# Mutating a minibinder against a bacterial response regulator

## The sequences and the site

The target was a response regulator from Alphaproteobacteria, possibly a single domain of it: MTDKPSLEGMRVLVVEDEMMVSMLIEDMLADLGCTVVGPASRLDEAIALAKEADLDCAVLDVNLGGQPIFPLADLLRERGAPFAFATGYGDAGLREVDRGSPVLQKPFREGDLARVLGELRAAAA

The starting binder was a helical miniprotein of 93 residues: SREEAVRGLRAHLARPARRAFAISAEYGLSEEQTEDLFVDLFDKALDEVIRNPRRFGLTEDDVREIRRLKKALPKRDAVQAIFQVAARILRRQ

Computed backbone of the complex, before any changes:
Amino acid sequence: MTDKPSLEGMRVLVVEDEMMVSMLIEDMLADLGCTVVGPASRLDEAIALAKEADLDCAVLDVNLGGQPIFPLADLLRERGAPFAFATGYGDAGLREVDRGSPVLQKPFREGDLARVLGELRAAAA
Amino acid sequence: SREEAVRGLRAHLARPARRAFAISAEYGLSEEQTEDLFVDLFDKALDEVIRNPRRFGLTEDDVREIRRLKKALPKRDAVQAIFQVAARILRRQ
């Protein structure tokens, strides 16, 4: 039995309000063979997608245009959908309940994203 | 094909972001410095796109709008506005 999970076909919800970062993540996910759900640039949009779309995991910007991401994190946790936080330069710390989720520190490379997604896929198994 | 043009446009316009993040990580740039670098790189990437509109699936109207925005606005504002235009082009299929 193999423990080398492929990222191909993973449906990843992307929640990011900065167009540069959103386009970057989409491009990296495409290279990794993943499917982008969203991207969503607002919290209400992201919550709607999290309730309605088929997804395997999510990448959540900690600072979504000044809106706290935590209501979405709580929803995903309730659904049993694993997720990671993307944190920016000097972003505020995470809540204690969120410390089990992987963190993708900006600036990041495709390899960093791939590693985080691998952790999320393993957590979902 | 149109699918190839859209993939090419997405990849081409994402390259500035990939490069800005890579340089930021290597040299420890601030967020503002990273954004400034991205703006400069994206502006240069746009020149290639508008010189090769059929390659990237742009209409003549798309090119005209991008050129107008580059002329009418300071570079940072132009890049932001043109990013929105690009997003609409990518969603058009």

The target site had a nonpolar middle formed by Met19, Met20, Val21, Met23, Leu24 and Met28. Beside it lay the loop from Lys106 to Arg109, another loop carrying Tyr89, and an acidic cluster of Asp27, Asp31 and Glu110. The binder's first helix lay across this surface, with further contacts from its second and fourth helices.

All structures and outcomes here were computed, and none was measured in a laboratory. Each mutant was made from the current lead, initially the starting binder, and compared with it.

## A25S

Binder Ala25, in the first helix, rested against target Pro107. Changing it to serine was predicted to be neutral, and the current lead stayed. Serine kept the proline contact, although binder Arg18 lost touch with target Met28. The added hydroxyl apparently offered this loop nothing useful.

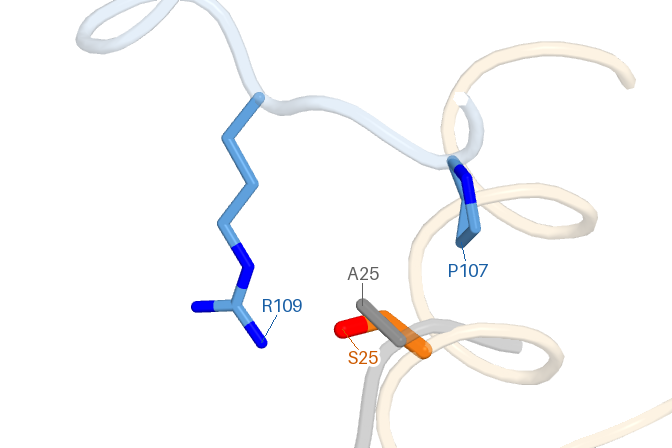
A25S is shown near target Pro107 and Arg109, with the old side chain gray, the new one orange and target residues blue. Here and below, any dashes link polar atoms that lie close in one sampled model; only those that persist from model to model count as bonds in the text.

## S30Q and E31D

Binder Ser30, in a loop, grazed target Tyr89. Its neighbor Glu31, in the second helix, lay against that tyrosine and near the like charge of target Glu18. The double mutant came out behind in the prediction. Neither new residue held a steady target contact, and binder Arg18 lost target Met28. Aspartate may have been too short to reach the tyrosine, but the two effects could not be separated.

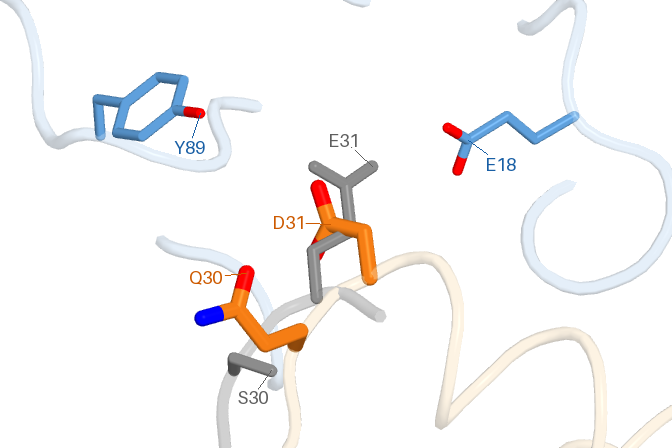
S30Q and E31D are shown with target Glu18 and Tyr89.

## A22Y

In the first helix, binder Ala22 only brushed target Arg109. With tyrosine there, computed binding went down. The ring did lie against Arg109, while binder Arg18 again lost target Met28. Accommodating the bulky ring may have cost more than the new contact returned.

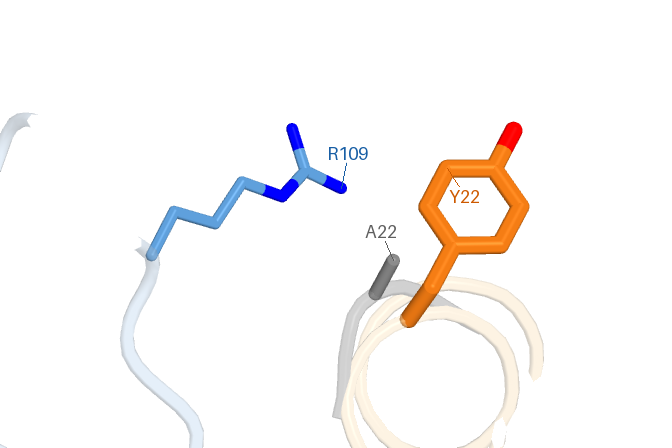
A22Y is shown beside target Arg109.

## A25M

Binder Ala25, whose methyl group met target Pro107, was next changed to methionine. The mutation was predicted to be beneficial, and this mutant became the current lead. Met25 kept Pro107 and also reached target Phe108 and Arg109. A long, flexible, nonpolar side chain probably covered loop surface that neither alanine nor serine could reach.

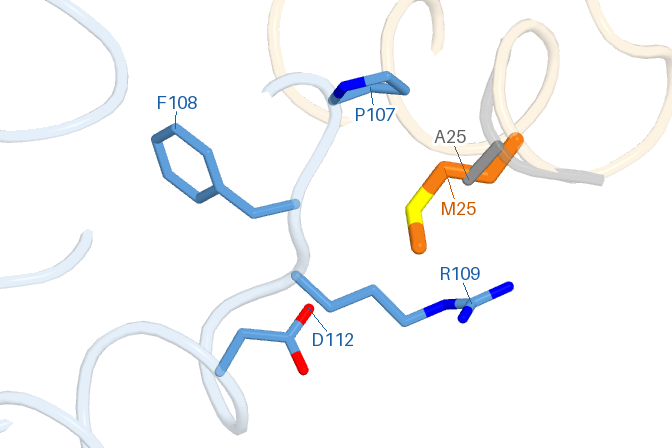
A25M is shown with target Pro107, Phe108, Arg109 and Asp112.

## K70R

Binder Lys70 sat in the third helix with no lasting target contact. Arginine left computed binding about the same, and the mutant was not adopted. Arg70 found no steady partner either, so the mutation simply preserved a positive charge outside the interface.

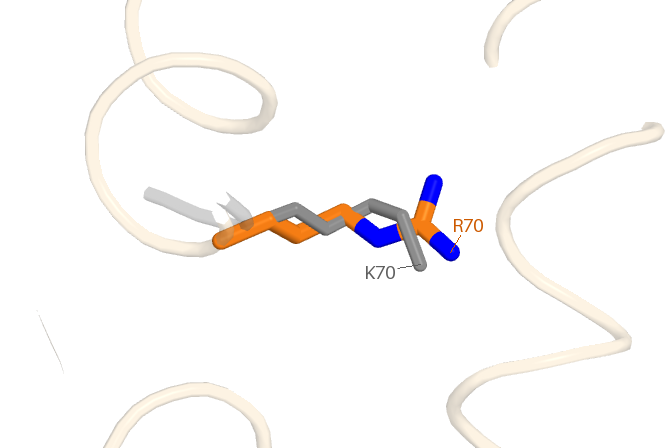
K70R is shown with no target residue near enough to draw.

## L13R and S24Q

In the binder's first helix, Leu13 touched target Met23 and Ser24 touched target Pro107. The calculation strongly disfavored this pair of mutations, and it could no longer place the binder reliably. A charge beside methionine or crowding beside proline could have been responsible, but neither mutation was tried alone.

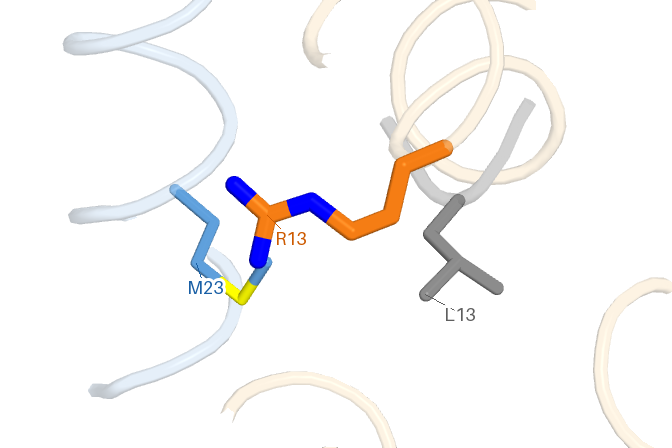
L13R is shown beside target Met23.

## F21K

Binder Phe21 projected from the first helix among target Met20, Leu24, Lys106, Pro107 and Phe108. Lysine in its place was predicted to be highly deleterious. No dependable arrangement of the complex emerged. The likely cause was the loss of the ring, together with the cost of burying a charge in a largely nonpolar pocket.

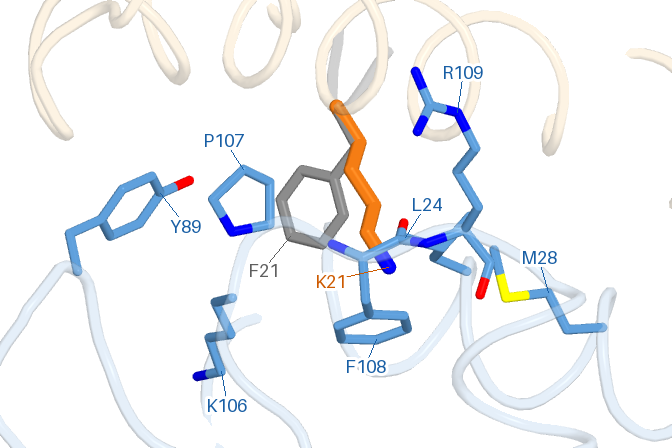
F21K is overlaid on the earlier design's pose, with target Leu24, Met28, Tyr89 and Lys106 to Arg109.

## F21V

Valine offered a small nonpolar replacement for binder Phe21, which bridged the target's Met20 and Leu24 and its loop around Pro107. Computed binding fell sharply. Val21 reached only Met20, and binder Ser24, Met25 and Glu31 lost target Pro107, Phe108 and Tyr89, respectively. Binder Phe38 and Val79 picked up target Met19, suggesting that the binder shifted when the pocket was left underfilled.

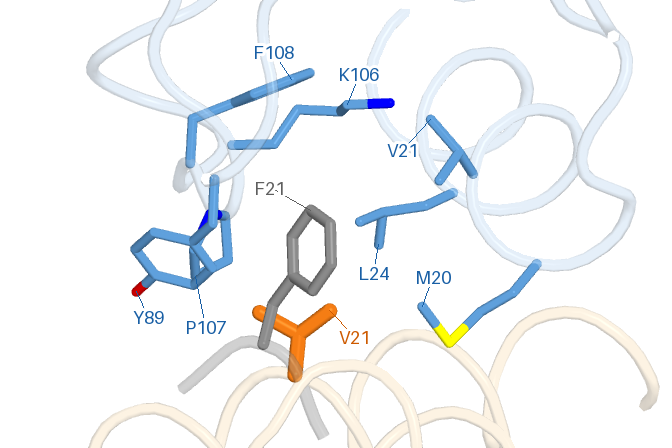
F21V is shown with target Met20, Val21, Leu24, Tyr89 and Lys106 to Phe108.

## F21V and M25Y

This mutant changed both binder Phe21, in the pocket, and binder Met25, which lay along target Pro107 to Arg109. It came out far behind in the prediction. Each new side chain touched only Pro107, while binder Ser24 lost that proline and binder Phe38 gained target Met19. A ring one helical turn away evidently did not replace the missing one, although the effect of M25Y alone remained unknown.

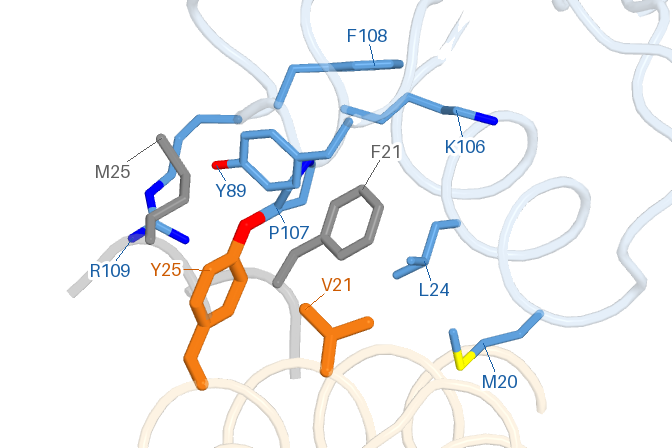
F21V and M25Y are shown with target Met20, Leu24, Tyr89 and Lys106 to Arg109.

## S30Y

Binder Ser30, the loop residue that skimmed target Tyr89, was now mutated alone. Tyrosine was disfavored by the calculation. It made no steady target contact, and the contacts did not explain the decline. One possibility is that serine better suited the shape of the binder's own loop.

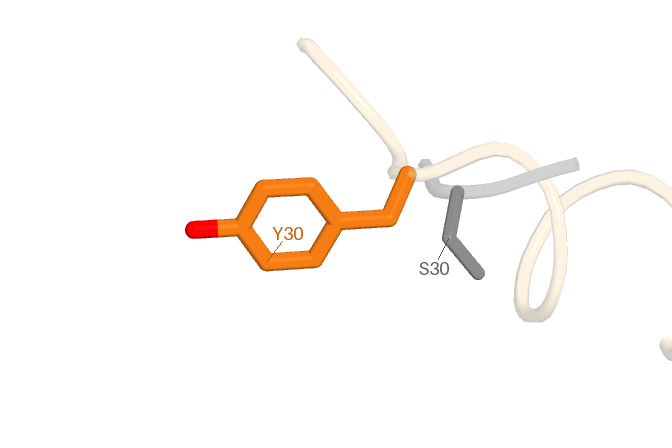
S30Y is shown with no target residue within drawing range.

## F21L

Leucine, sizable and nonpolar, replaced binder Phe21 between target Met20, Leu24 and the Lys106 to Phe108 stretch. Computed binding dropped steeply. Leu21 retained only Leu24 and Pro107. The surrounding contacts changed much as they had with valine, and binder Ala20 also met target Met20. Taken together, the mutants at this position suggested that the pocket needed the reach and flat face of the ring as well as its hydrophobicity.

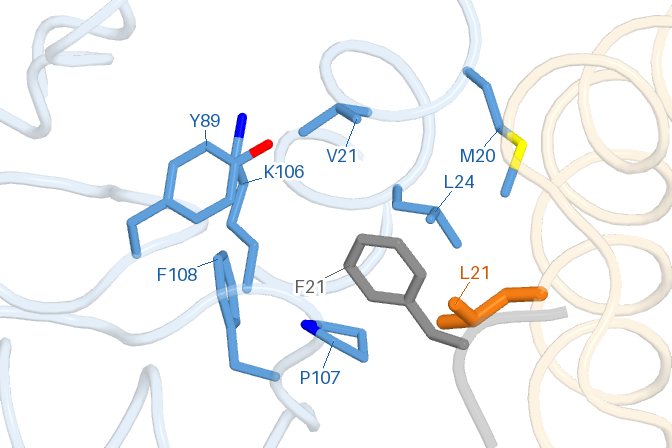
F21L is shown with target Met20, Val21, Leu24, Tyr89 and Lys106 to Phe108.

## A14E

Binder Ala14, in the first helix, sat against target Asp27. Glutamate there was predicted to be strongly deleterious, and the binder's position became uncertain. A larger, negative side chain probably both crowded and repelled the target's Asp27 and neighboring Glu26.

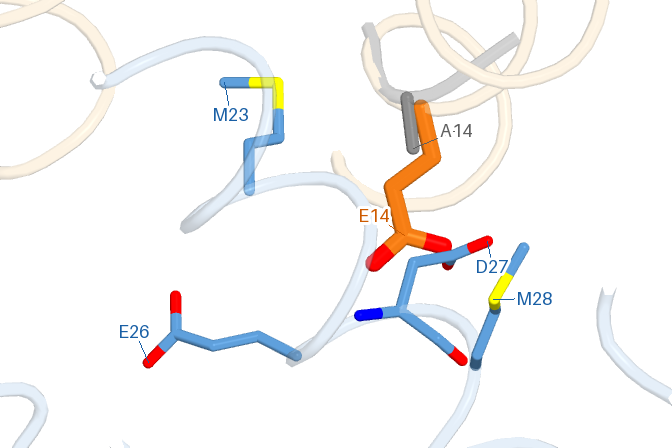
A14E is overlaid on the earlier design's pose, with target Met23, Glu26, Asp27 and Met28.

## K70R and F83A

Binder Lys70 had no steady target partner, whereas Phe83, in the binder's fourth helix, lay against target Met19 and Met23. The double mutant came out ahead in the prediction and became the current lead, carrying both mutations forward. Arg70 stayed off the interface, and Ala83 touched only Met19. Because K70R alone had been neutral, F83A was the likely source of the gain. The large ring may have hindered close seating on the methionines, though the contacts did not establish this.

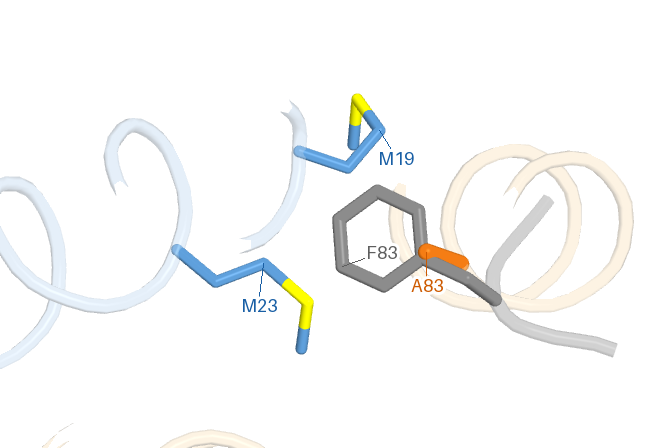
F83A is shown with target Met19 and Met23.

## S24L and Q84Y

Binder Ser24 rested on target Pro107, and binder Gln84, in the fourth helix, on target Met19. Enlarging both sent computed binding far down. Leu24 only grazed Pro107, and Tyr84 only grazed target Ser41. Binder Ala17 and Arg18 lost target Met20 and Leu24, respectively. Binder Arg10 moved its salt bridge from target Asp27 to Glu26, and binder Val79 gained target Met19. The extra bulk seemed to displace the binder, but neither mutation could be singled out.

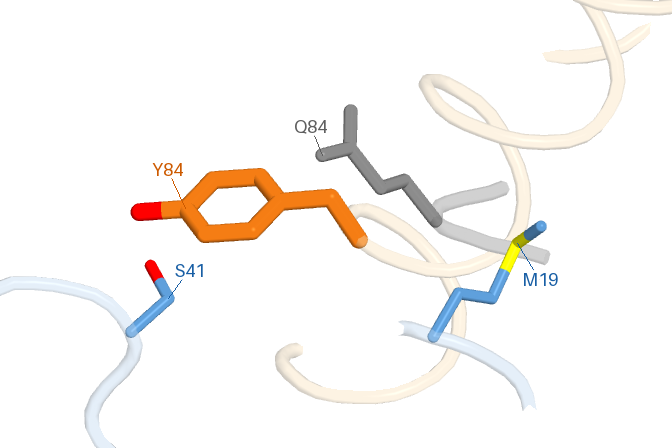
Q84Y is shown with target Met19 and Ser41.

## R18E

From the first helix, binder Arg18 lay against target Leu24 and formed salt bridges with target Asp27, Asp31 and Glu110. Reversing its charge was heavily disfavored by the calculation. No reliable complex was predicted, presumably because attraction to the acidic cluster had become repulsion.

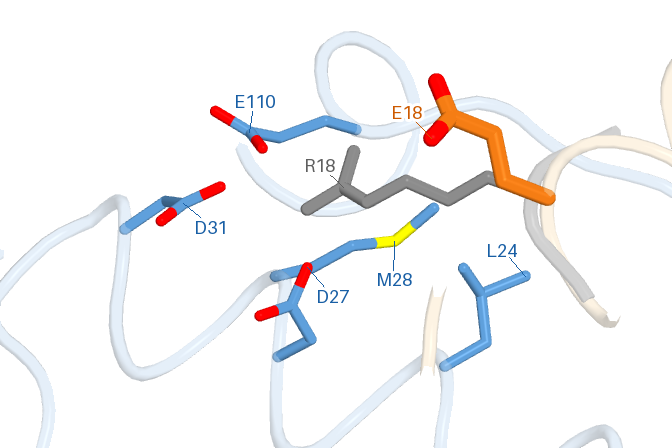
R18E is shown with target Leu24, Asp27, Met28, Asp31 and Glu110.

## F38I

Binder Phe38, in the second helix, leaned on target Met20. With isoleucine, computed binding went up, and the mutant became the current lead. Ile38 kept Met20, which now also met binder Phe42 and Val79 instead of Ala17 and Phe21. Binder Phe21 gained target Val21, and binder Glu31 was no longer close to target Glu18. The smaller side chain may have let Met20 settle between the second and fourth helices while easing a charge repulsion.

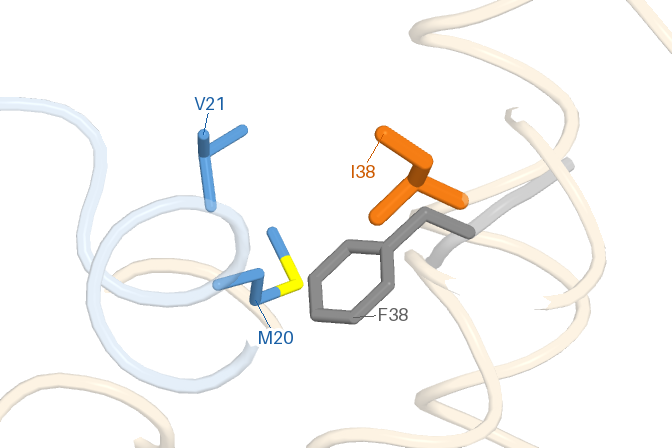
F38I is shown with target Met20 and Val21.

## A83K

In the current lead, binder Ala83 made only glancing contact with target Met19, Met20 and Met23. The lysine mutant finished far behind in the prediction. This happened even though Lys83 formed a salt bridge with target Glu18 and lay against Met19 and Met20. Binder Leu13 and Ala14 also gained target Met23, and binder Thr34 gained target Tyr89, while binder Val79 lost Met20. Bulk and charge among the methionines probably outweighed the added contacts, consistent with alanine's apparent advantage over phenylalanine.

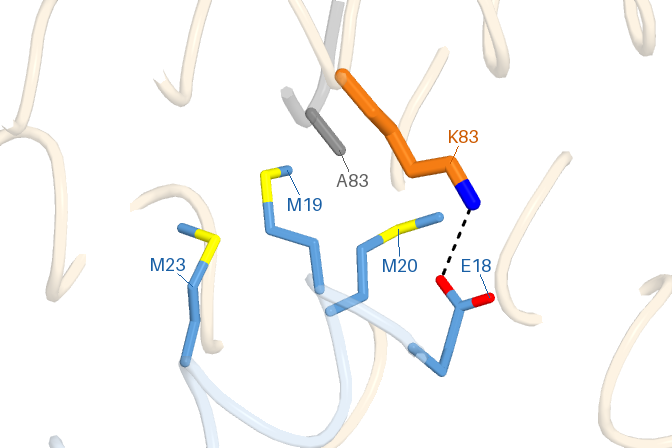
A83K is shown with target Glu18, Met19, Met20 and Met23.

## R10E and R18M

Binder Arg10, in the first helix, lightly touched target Glu26 and Asp27, while binder Arg18 lay on target Leu24 and paired with the acidic cluster. The combination was predicted to be severely deleterious, and the binder had no well-defined placement. Methionine could preserve nonpolar contact but not salt bridges, and glutamate added negative charge near acidic residues. Either change, or both, may have driven the loss.

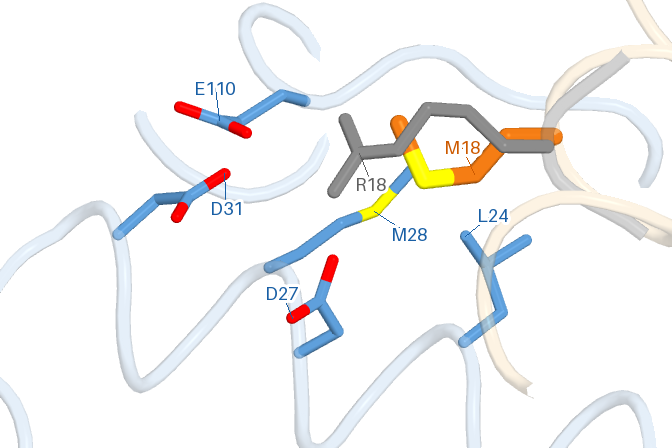
R18M is overlaid on the earlier design's pose, with target Leu24, Asp27, Met28, Asp31 and Glu110.

## The resulting design

The best design overall carried A25M, F38I, K70R and F83A: SREEAVRGLRAHLARPARRAFAISMEYGLSEEQTEDLIVDLFDKALDEVIRNPRRFGLTEDDVREIRRLRKALPKRDAVQAIAQVAARILRRQ

It came out far ahead of the starting binder in the prediction, and its interface was modelled with confidence.

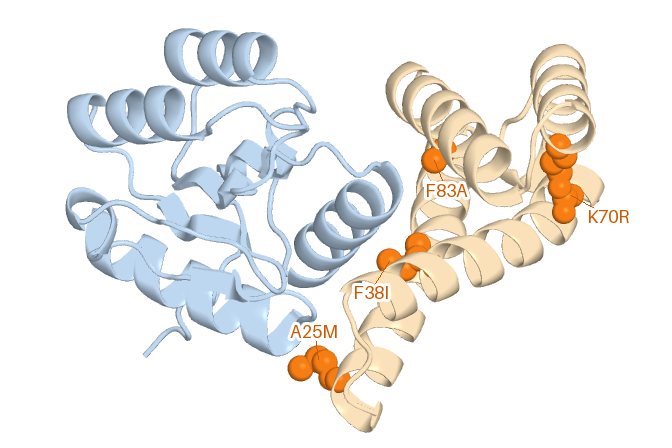
The whole final complex is shown with the target pale blue, the binder pale orange and side chains that differ from the start as orange spheres.

## What this target wants from a binder

The predictions favored a first helix with two anchors: an aromatic Phe21 between the target's Leu24 and its loop around Pro107, and a positive Arg18 facing target Asp27, Asp31 and Glu110. A long, flexible, nonpolar residue at binder position 25 extended the interface along that loop. Against the target's methionines, the calculation preferred modest nonpolar side chains, with isoleucine at binder position 38 and alanine at 83.

The predictions argued against replacing the ring of binder Phe21 with an aliphatic or charged side chain, placing acidic residues at binder positions 14 or 18, and putting tyrosine at 22 or 30 or lysine at 83. Keeping binder position 24 small also looked prudent, although that evidence came only from double mutants.